A tryptophan in a loop stood out in the site on zebrafish (Danio rerio) beta-2-microglobulin, the light chain of MHC class I molecules. The target was paired with a 63-residue minibinder of three helices.

Target sequence: KVSTPKVHVYSHFPGEYGKPNTLICYVSSFHPPDISIELLKNGQVMSDTKQTDLAFEKGWQFHLTKSVAFTPEKGDEYTCSVRHMKETKKFSWEPNM

Starting binder: GLLSEEEKEERSREVARAYRRNEDLRRLLGIEDYEELSDEEFYRRVRPRQERQFEEYERRAAQ

A model of the two together, with the target as the first chain:
Amino acid sequence: KVSTPKVHVYSHFPGEYGKPNTLICYVSSFHPPDISIELLKNGQVMSDTKQTDLAFEKGWQFHLTKSVAFTPEKGDEYTCSVRHMKETKKFSWEPNM
Amino acid sequence: GLLSEEEKEERSREVARAYRRNEDLRRLLGIEDYEELSDEEFYRRVRPRQERQFEEYERRAAQ
Repeated sequence: KVSTPKVHVYSHFPGEYGKPNTLICYVSSFHPPDISIELLKNGQVMSDTKQTDLAFEKGWQFHLTKSVAFTPEKGDEYTCSVRHMKETKKFSWEPNM
Repeated sequence: GLLSEEEKEERSREVARAYRRNEDLRRLLGIEDYEELSDEEFYRRVRPRQERQFEEYERRAAQ
């Protein structure tokens, strides 16, 4: 049974420009497990990302987390791009949320 | 427990295919020769990792 991923993009600390932080994309509740997660800065794939192992939960749904160290600056856009079942969706980081 | 062996087998094969297609997941496995492996050989390398996750899931569900 196909289940569309739920995506949450956030930072470890409150989003303060110029302060070192961690960008986190938590992707959950998806099936089948074939999925791709990319963290983008202004549309460009960020380097040195870390991704957790694929883990499953009740109902044969899975979750993954991808994160990267970053220092946000005013004017930069950060997004989590998730591809699942031939669809790609982008989720923007909202630093004031 | 909560998971039949048939379900574990079927889902583990889906998981193996996901690992095979995803560079980030392959890096977690450290399988450098993955292109030389058949799908079955690749699955057999992935299955122990998946088995640990089944054990953890069943442990939590029993609490």

All structures and binding outcomes described here were computed, and none was measured.

That tryptophan, target Trp60, lay against binder Leu3, Arg11 and Phe54. The site also offered the nonpolar side chains of Pro33, Leu54, Phe56 and Phe62, and the charges of Asp34, Asp53 and Lys66. Replacements were made only in the binder, and each design was built from and compared with the working design, the best one up to that point.

## Design 1

Serine in place of Asn22 left predicted affinity about the same and was not kept. In the loop after helix 1, the asparagine had hydrogen-bonded to the backbone of target Ile35, whereas the shorter serine only grazed target Gln51. The bond therefore seemed to contribute little.

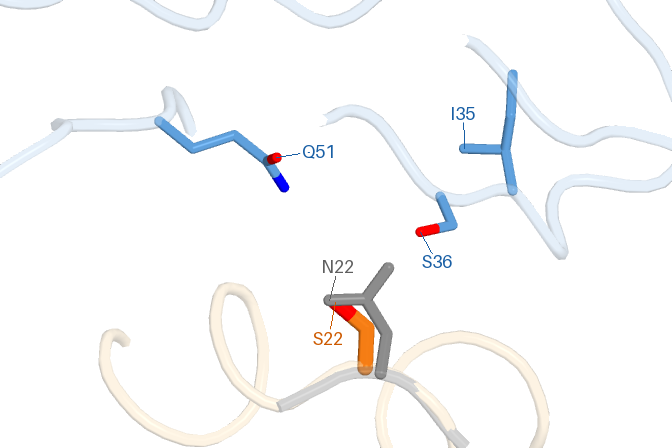
Serine (orange) in place of Asn22 (gray), with target Ile35, Ser36 and Gln51 in blue. Each close-up shows one of several predicted models, with close polar atoms joined by dashes; the description keeps to bonds found in a majority of the models.

## Design 2

With asparagine in place of Arg21 and glutamate in place of Asp24, the binder was predicted to bind about as tightly as before. In helix 1, Asn21 exchanged a salt bridge to target Asp34 for a hydrogen bond. In helix 2, Glu24 preserved the salt bridge to target Lys66 and added a hydrogen bond to target Thr49. Both charged partners remained engaged, which may explain the tolerance. Neither replacement was retained.

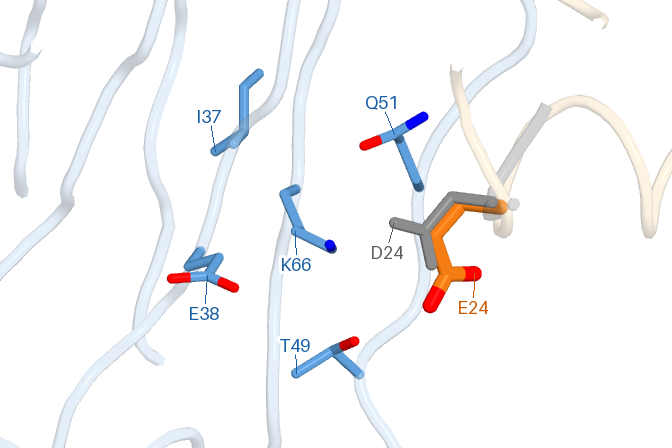
Glutamate in place of Asp24, with target Thr49, Gln51 and Lys66.

## Design 3

Tryptophan in place of Ala18, asparagine in place of Arg21 and methionine in place of Phe54 gave a predicted loss and were discarded. Ala18 of helix 1 had sat against target Pro33 and Asp34, and Phe54 of helix 3 against target Trp60. The new side chains could not be placed reliably. Crowding by the bulky tryptophan and loss of aromatic packing were both plausible causes, but neither was isolated.

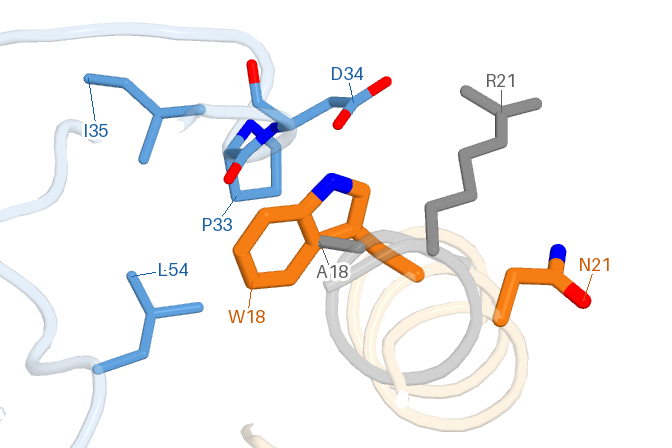
Tryptophan in place of Ala18 and asparagine in place of Arg21, with target Pro33, Asp34, Ile35 and Leu54.

## Design 4

Aspartate in place of Glu7, methionine in place of Val15 and serine in place of Gln53 were computed to be probably unfavorable, and the working design stood. In helix 1, Glu7 had lacked a steady partner, while Val15 had touched target Phe62. Gln53 of helix 3 had contacted target Leu54 and Phe56. The new arrangement was too uncertain to show which replacement mattered.

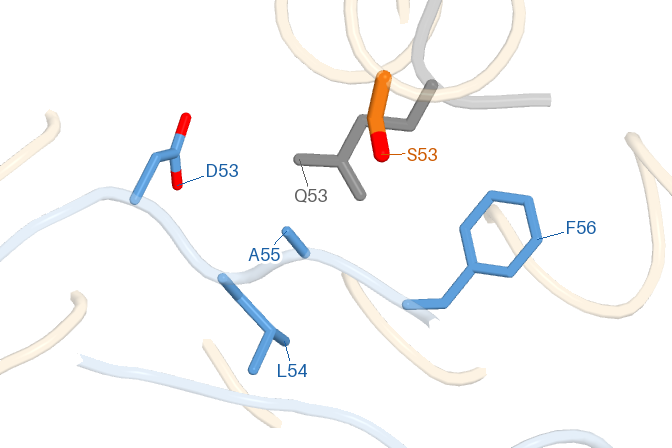
Serine in place of Gln53, with target Asp53, Leu54, Ala55 and Phe56.

## Design 5

Predicted affinity fell with asparagine in place of Tyr19, so the tyrosine stayed. From helix 1 it had hydrogen-bonded to target Asp53 and rested on target Leu54. No dependable pose emerged for the variant, but asparagine presumably lacked both the reach for that bond and the ring surface to cover the leucine.

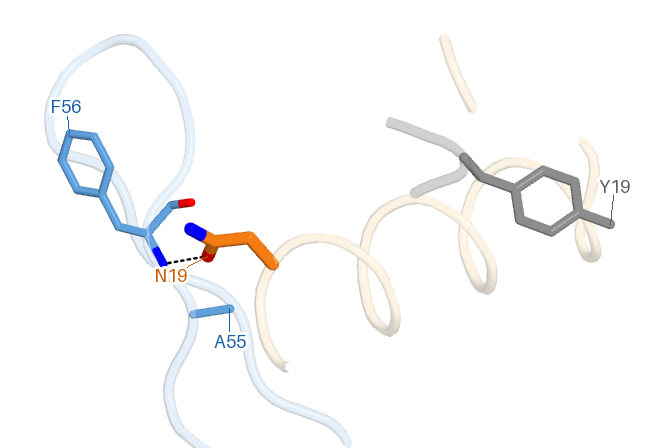
Asparagine in place of Tyr19, with the old binder laid onto the new pose and target Ala55 and Phe56 drawn.

## Design 6

Lysine in place of Leu28 was computed to be neutral and was not adopted. The leucine, in helix 2, had lain against target Asp53. Lysine maintained that contact, touched target Thr52 and hydrogen-bonded to the backbone of target Gln51. Meanwhile, helix 3 lost packing contacts with target Phe56 and Glu57, possibly offsetting the additions.

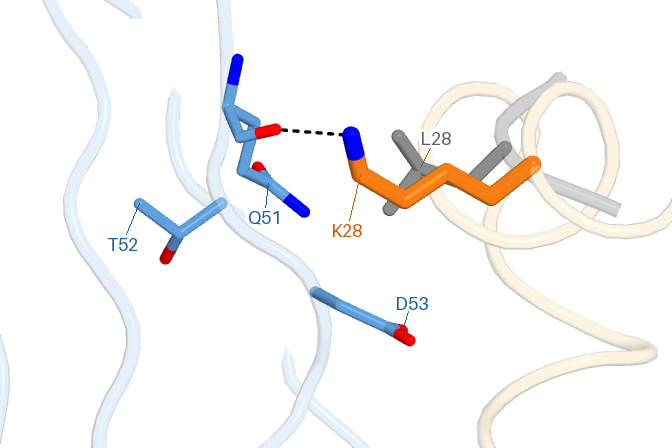
Lysine in place of Leu28, with target Gln51, Thr52 and Asp53.

## Design 7

Isoleucine in place of Leu3, glutamine in place of Glu14 and histidine in place of Tyr57 produced no clear change in predicted binding and were dropped. Ile3, near the N terminus, no longer held target Trp60. Gln14 in helix 1 stayed on target Pro33 but lost the hydrogen bond to target His31. His57 in helix 3 preserved the tyrosine's packing and bonded to the backbone of target Glu57, while binder Gln53 lost its contacts. The losses were apparently minor or compensated.

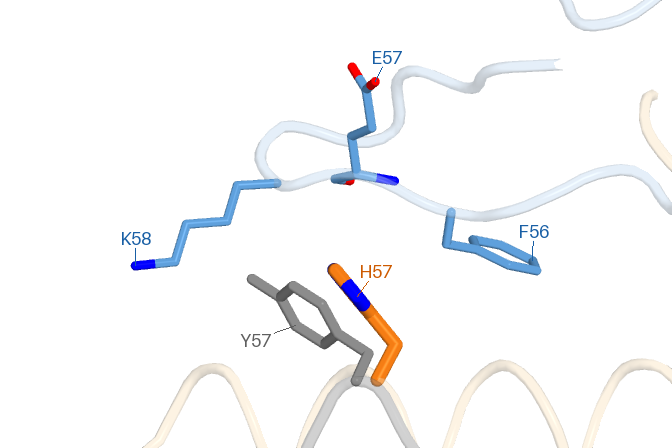
Histidine in place of Tyr57, with target Phe56, Glu57 and Lys58.

## Design 8

A binder carrying methionine in place of Ala18, isoleucine in place of Phe54 and isoleucine in place of Arg60 was less likely to bind, by the model, and was set aside. Its pose was unreliable. Arg60 of helix 3 had only brushed target Phe56, whereas Ala18 and Phe54 had been seated in the interface. As in design 3, the loss accompanied a larger residue at binder position 18 and removal of the ring beside target Trp60, and the two effects could not be separated.

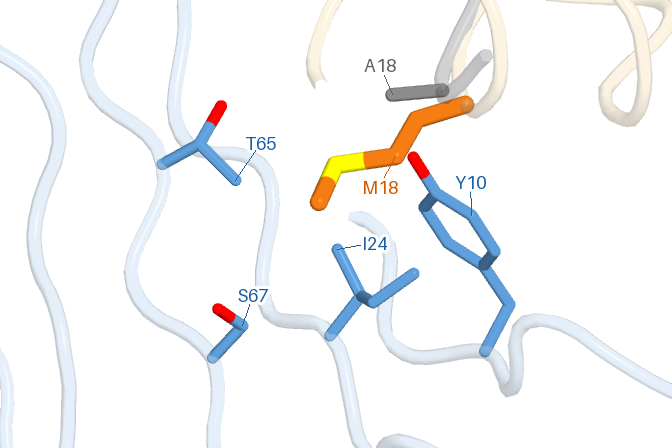
Methionine in place of Ala18, with the old binder laid onto the new pose and target Tyr10, Ile24, Thr65 and Ser67 drawn.

## Design 9

With leucine in place of Gln53, the binder was predicted to bind more tightly and became the working design. The glutamine had hydrogen-bonded to the backbone of target Leu54 and leaned on target Phe56. Leucine gave up the bond and lightly touched target Phe56, Trp60 and Phe62. Binder Glu56 also gained contact with target Phe56, although Leu3 left target Trp60 and Tyr57 left target Glu57. A nonpolar side chain probably suited these aromatic surroundings better than an amide, which is costly to remove from water.

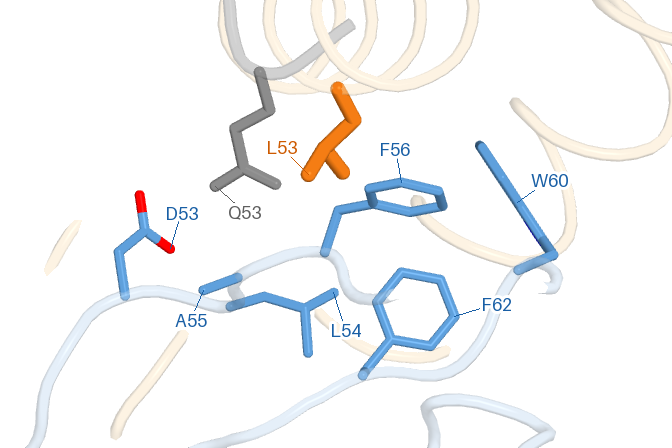
Leucine in place of Gln53, with target Leu54, Phe56, Trp60 and Phe62.

## Design 10

Asparagine in place of Arg52 and leucine in place of Tyr57, both in helix 3, were computed to be unfavorable and were not kept. Position 52 had no steady target contact in either form, and Leu57 met target Phe56 and Trp60 just as the tyrosine had. The contacts thus did not explain the loss. A flat ring may have fitted those aromatics better, or asparagine, a poor helix former, may have weakened the helix.

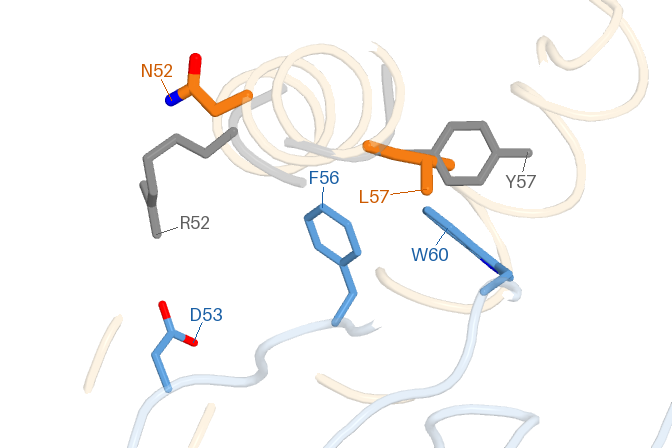
Leucine in place of Tyr57 and asparagine in place of Arg52, with target Asp53, Phe56 and Trp60.

## Design 11

On its own, asparagine in place of Arg21 brought neither a predicted gain nor a loss, and the working design was unchanged. A hydrogen bond again replaced the salt bridge to target Asp34, with packing preserved. A neutral donor appeared to serve this carboxylate as well as a positive charge did.

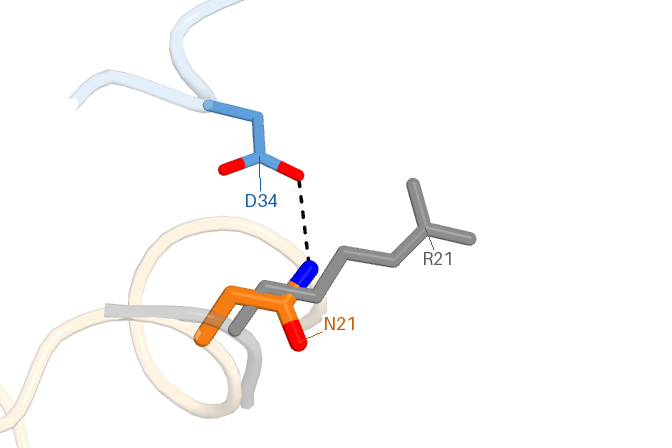
Asparagine in place of Arg21, with target Asp34.

## Design 12

Valine in place of Leu28 gave a binder predicted to bind more weakly, and it was rejected. Leucine had packed against target Asp53, but the valine could not be positioned with confidence. Since lysine had been tolerated here, valine may have been too short, or its branching next to the backbone may have suited helix 2 poorly.

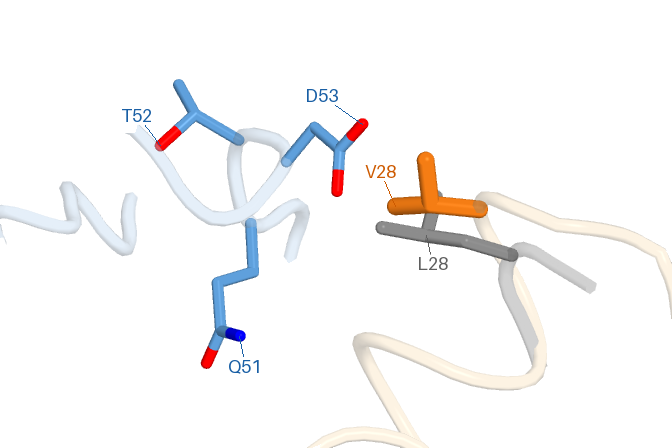
Valine in place of Leu28, with target Gln51, Thr52 and Asp53.

## Design 13

Predicted affinity held roughly level with asparagine in place of Arg21, lysine in place of Leu28 and arginine in place of Gly30. Asn21 hydrogen-bonded to target Asp34 and Lys28 to the backbone of target Gln51, while Arg30, in the loop after helix 2, found no lasting target partner. Binder Leu3 and Arg17 picked up contacts with target Trp60 and Asp34, respectively. The added contacts brought no evident benefit, and the set was not carried forward.

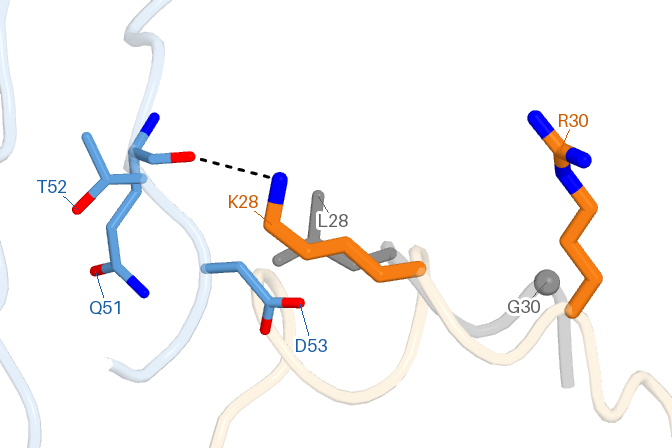
Lysine in place of Leu28 and arginine in place of Gly30, with target Gln51, Thr52 and Asp53.

## Design 14

Proline in place of Glu23 and asparagine in place of Asp33 left the binder about as likely to bind, by the model, and were not retained. Neither position engaged the target, although binder Leu53 gained contact with target Leu54. Position 33 lay in a loop, and position 23 at the start of helix 2, where proline was probably tolerated because a first turn does not need its backbone NH groups for helical bonds.

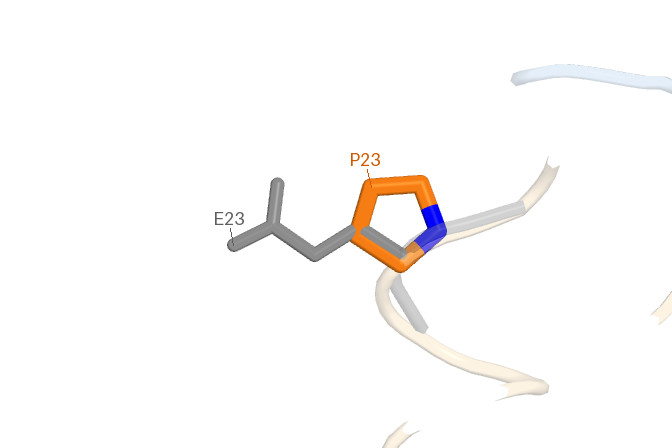
Proline in place of Glu23, with no target residue near enough to be drawn.

## Design 15

Lysine in place of Leu28, arginine in place of Gly30 and lysine in place of Glu36 yielded a predicted gain, and all three entered the working design. Where leucine had touched only target Asp53, Lys28 also reached target Thr52 and bonded to the backbone of target Gln51. The loop residues Arg30 and Lys36 made no steady target contact.

Lys28 had formed the same bond in designs 6 and 13 without a gain, so that bond alone was no explanation. The added positive charge may have complemented target Asp34 and Asp53 at a distance, but Lys36 was never tested alone.

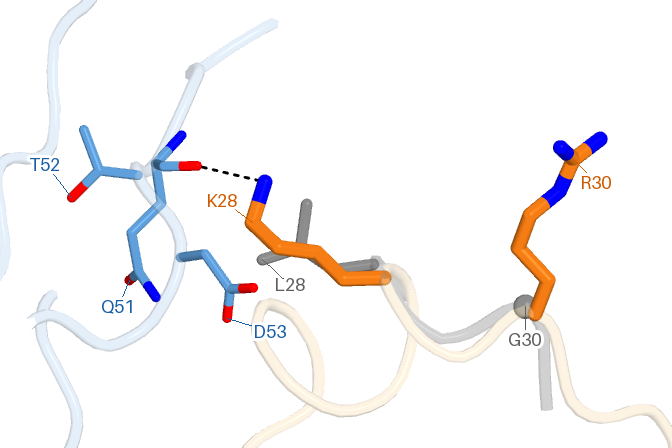
Lysine in place of Leu28 and arginine in place of Gly30, shown beside target Gln51, Thr52 and Asp53.

## Design 16

With asparagine in place of Arg21 and leucine in place of Ala61, predicted affinity rose, and both were carried forward. Asn21 made its familiar exchange of a salt bridge for a hydrogen bond at target Asp34. Position 61, near the end of helix 3, had no stable target contact before or after. The neutral outcome of design 11 pointed toward Leu61 or the altered background, but the contacts revealed no cause.

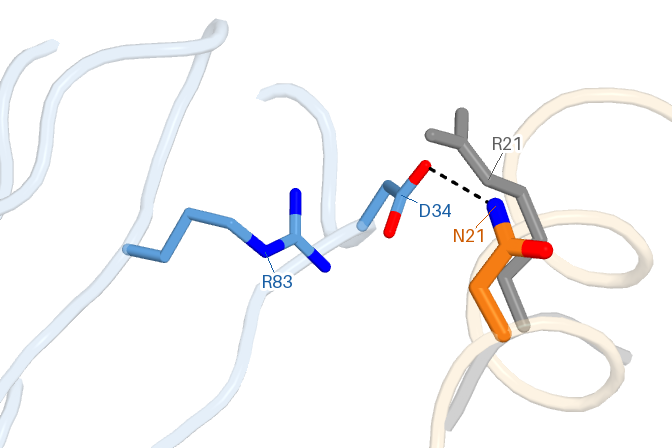
Asparagine in place of Arg21, with target Asp34 and Arg83.

## Design 17

Alanine in place of Arg27 made no appreciable difference to predicted binding and was not adopted. Neither side chain at this helix 2 position engaged the target. Binder Glu10 and Glu14 formed new salt bridges with target Lys1, perhaps of little value because chain termini tend to be mobile and exposed.

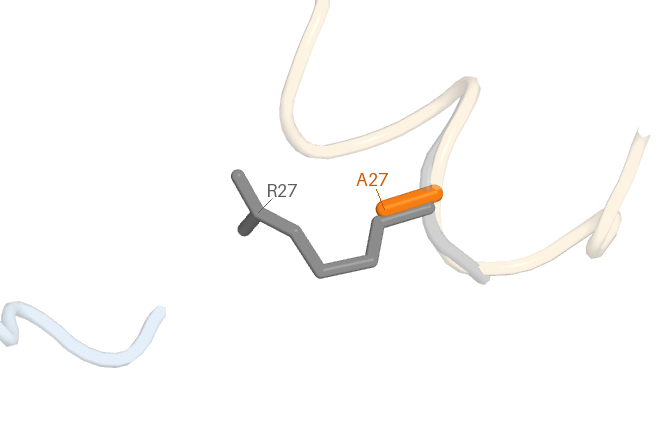
Alanine in place of Arg27, with no target residue close enough to be shown.

## The final design and what the predictions favored

Design 16 was the best overall. It was predicted to bind far more tightly than the starting binder, with moderate confidence in the modelled interface, and differed from it by Asn21, Lys28, Arg30, Lys36, Leu53 and Leu61.

Final binder: GLLSEEEKEERSREVARAYRNNEDLRRKLRIEDYEKLSDEEFYRRVRPRQERLFEEYERRLAQ

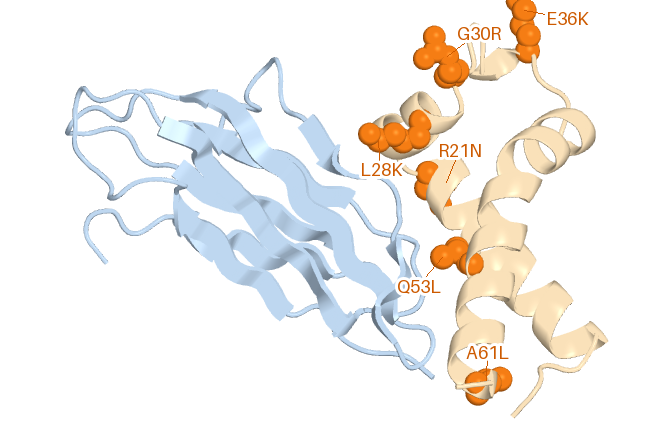
The final complex, with the target in pale blue, the binder in pale orange and the side chains that differ from the start as orange spheres.

Over target Phe56, Trp60 and Phe62, the predictions favored nonpolar and aromatic side chains from helix 3. Leucine at binder position 53 was the only replacement to give a predicted gain by itself. Binder Phe54 and Tyr57 completed this patch, flanked by Arg11, Glu56 and Arg60. Every design that removed a ring from position 54 or 57 fared worse, though always with other replacements present.

Along target Gln51 to Leu54, the predictions favored tyrosine at binder position 19 and a long side chain, leucine or lysine, at 28. Binder Leu25 added packing, and salt bridges joined binder Arg49 to target Asp53 and binder Asp24 to target Lys66. Near target Pro33 and Asp34, the favored designs had a small residue at binder position 18 and a hydrogen-bond donor, charged or neutral, at 21. Extra positive charge in and after helix 2, and leucine at 61, were favored only in combinations.

The clearest changes to avoid, by the model, were shortening binder Tyr19 to asparagine and Leu28 to valine. Less directly, the predictions also argued against bulk at binder position 18 and against stripping the aromatic residues that faced target Trp60.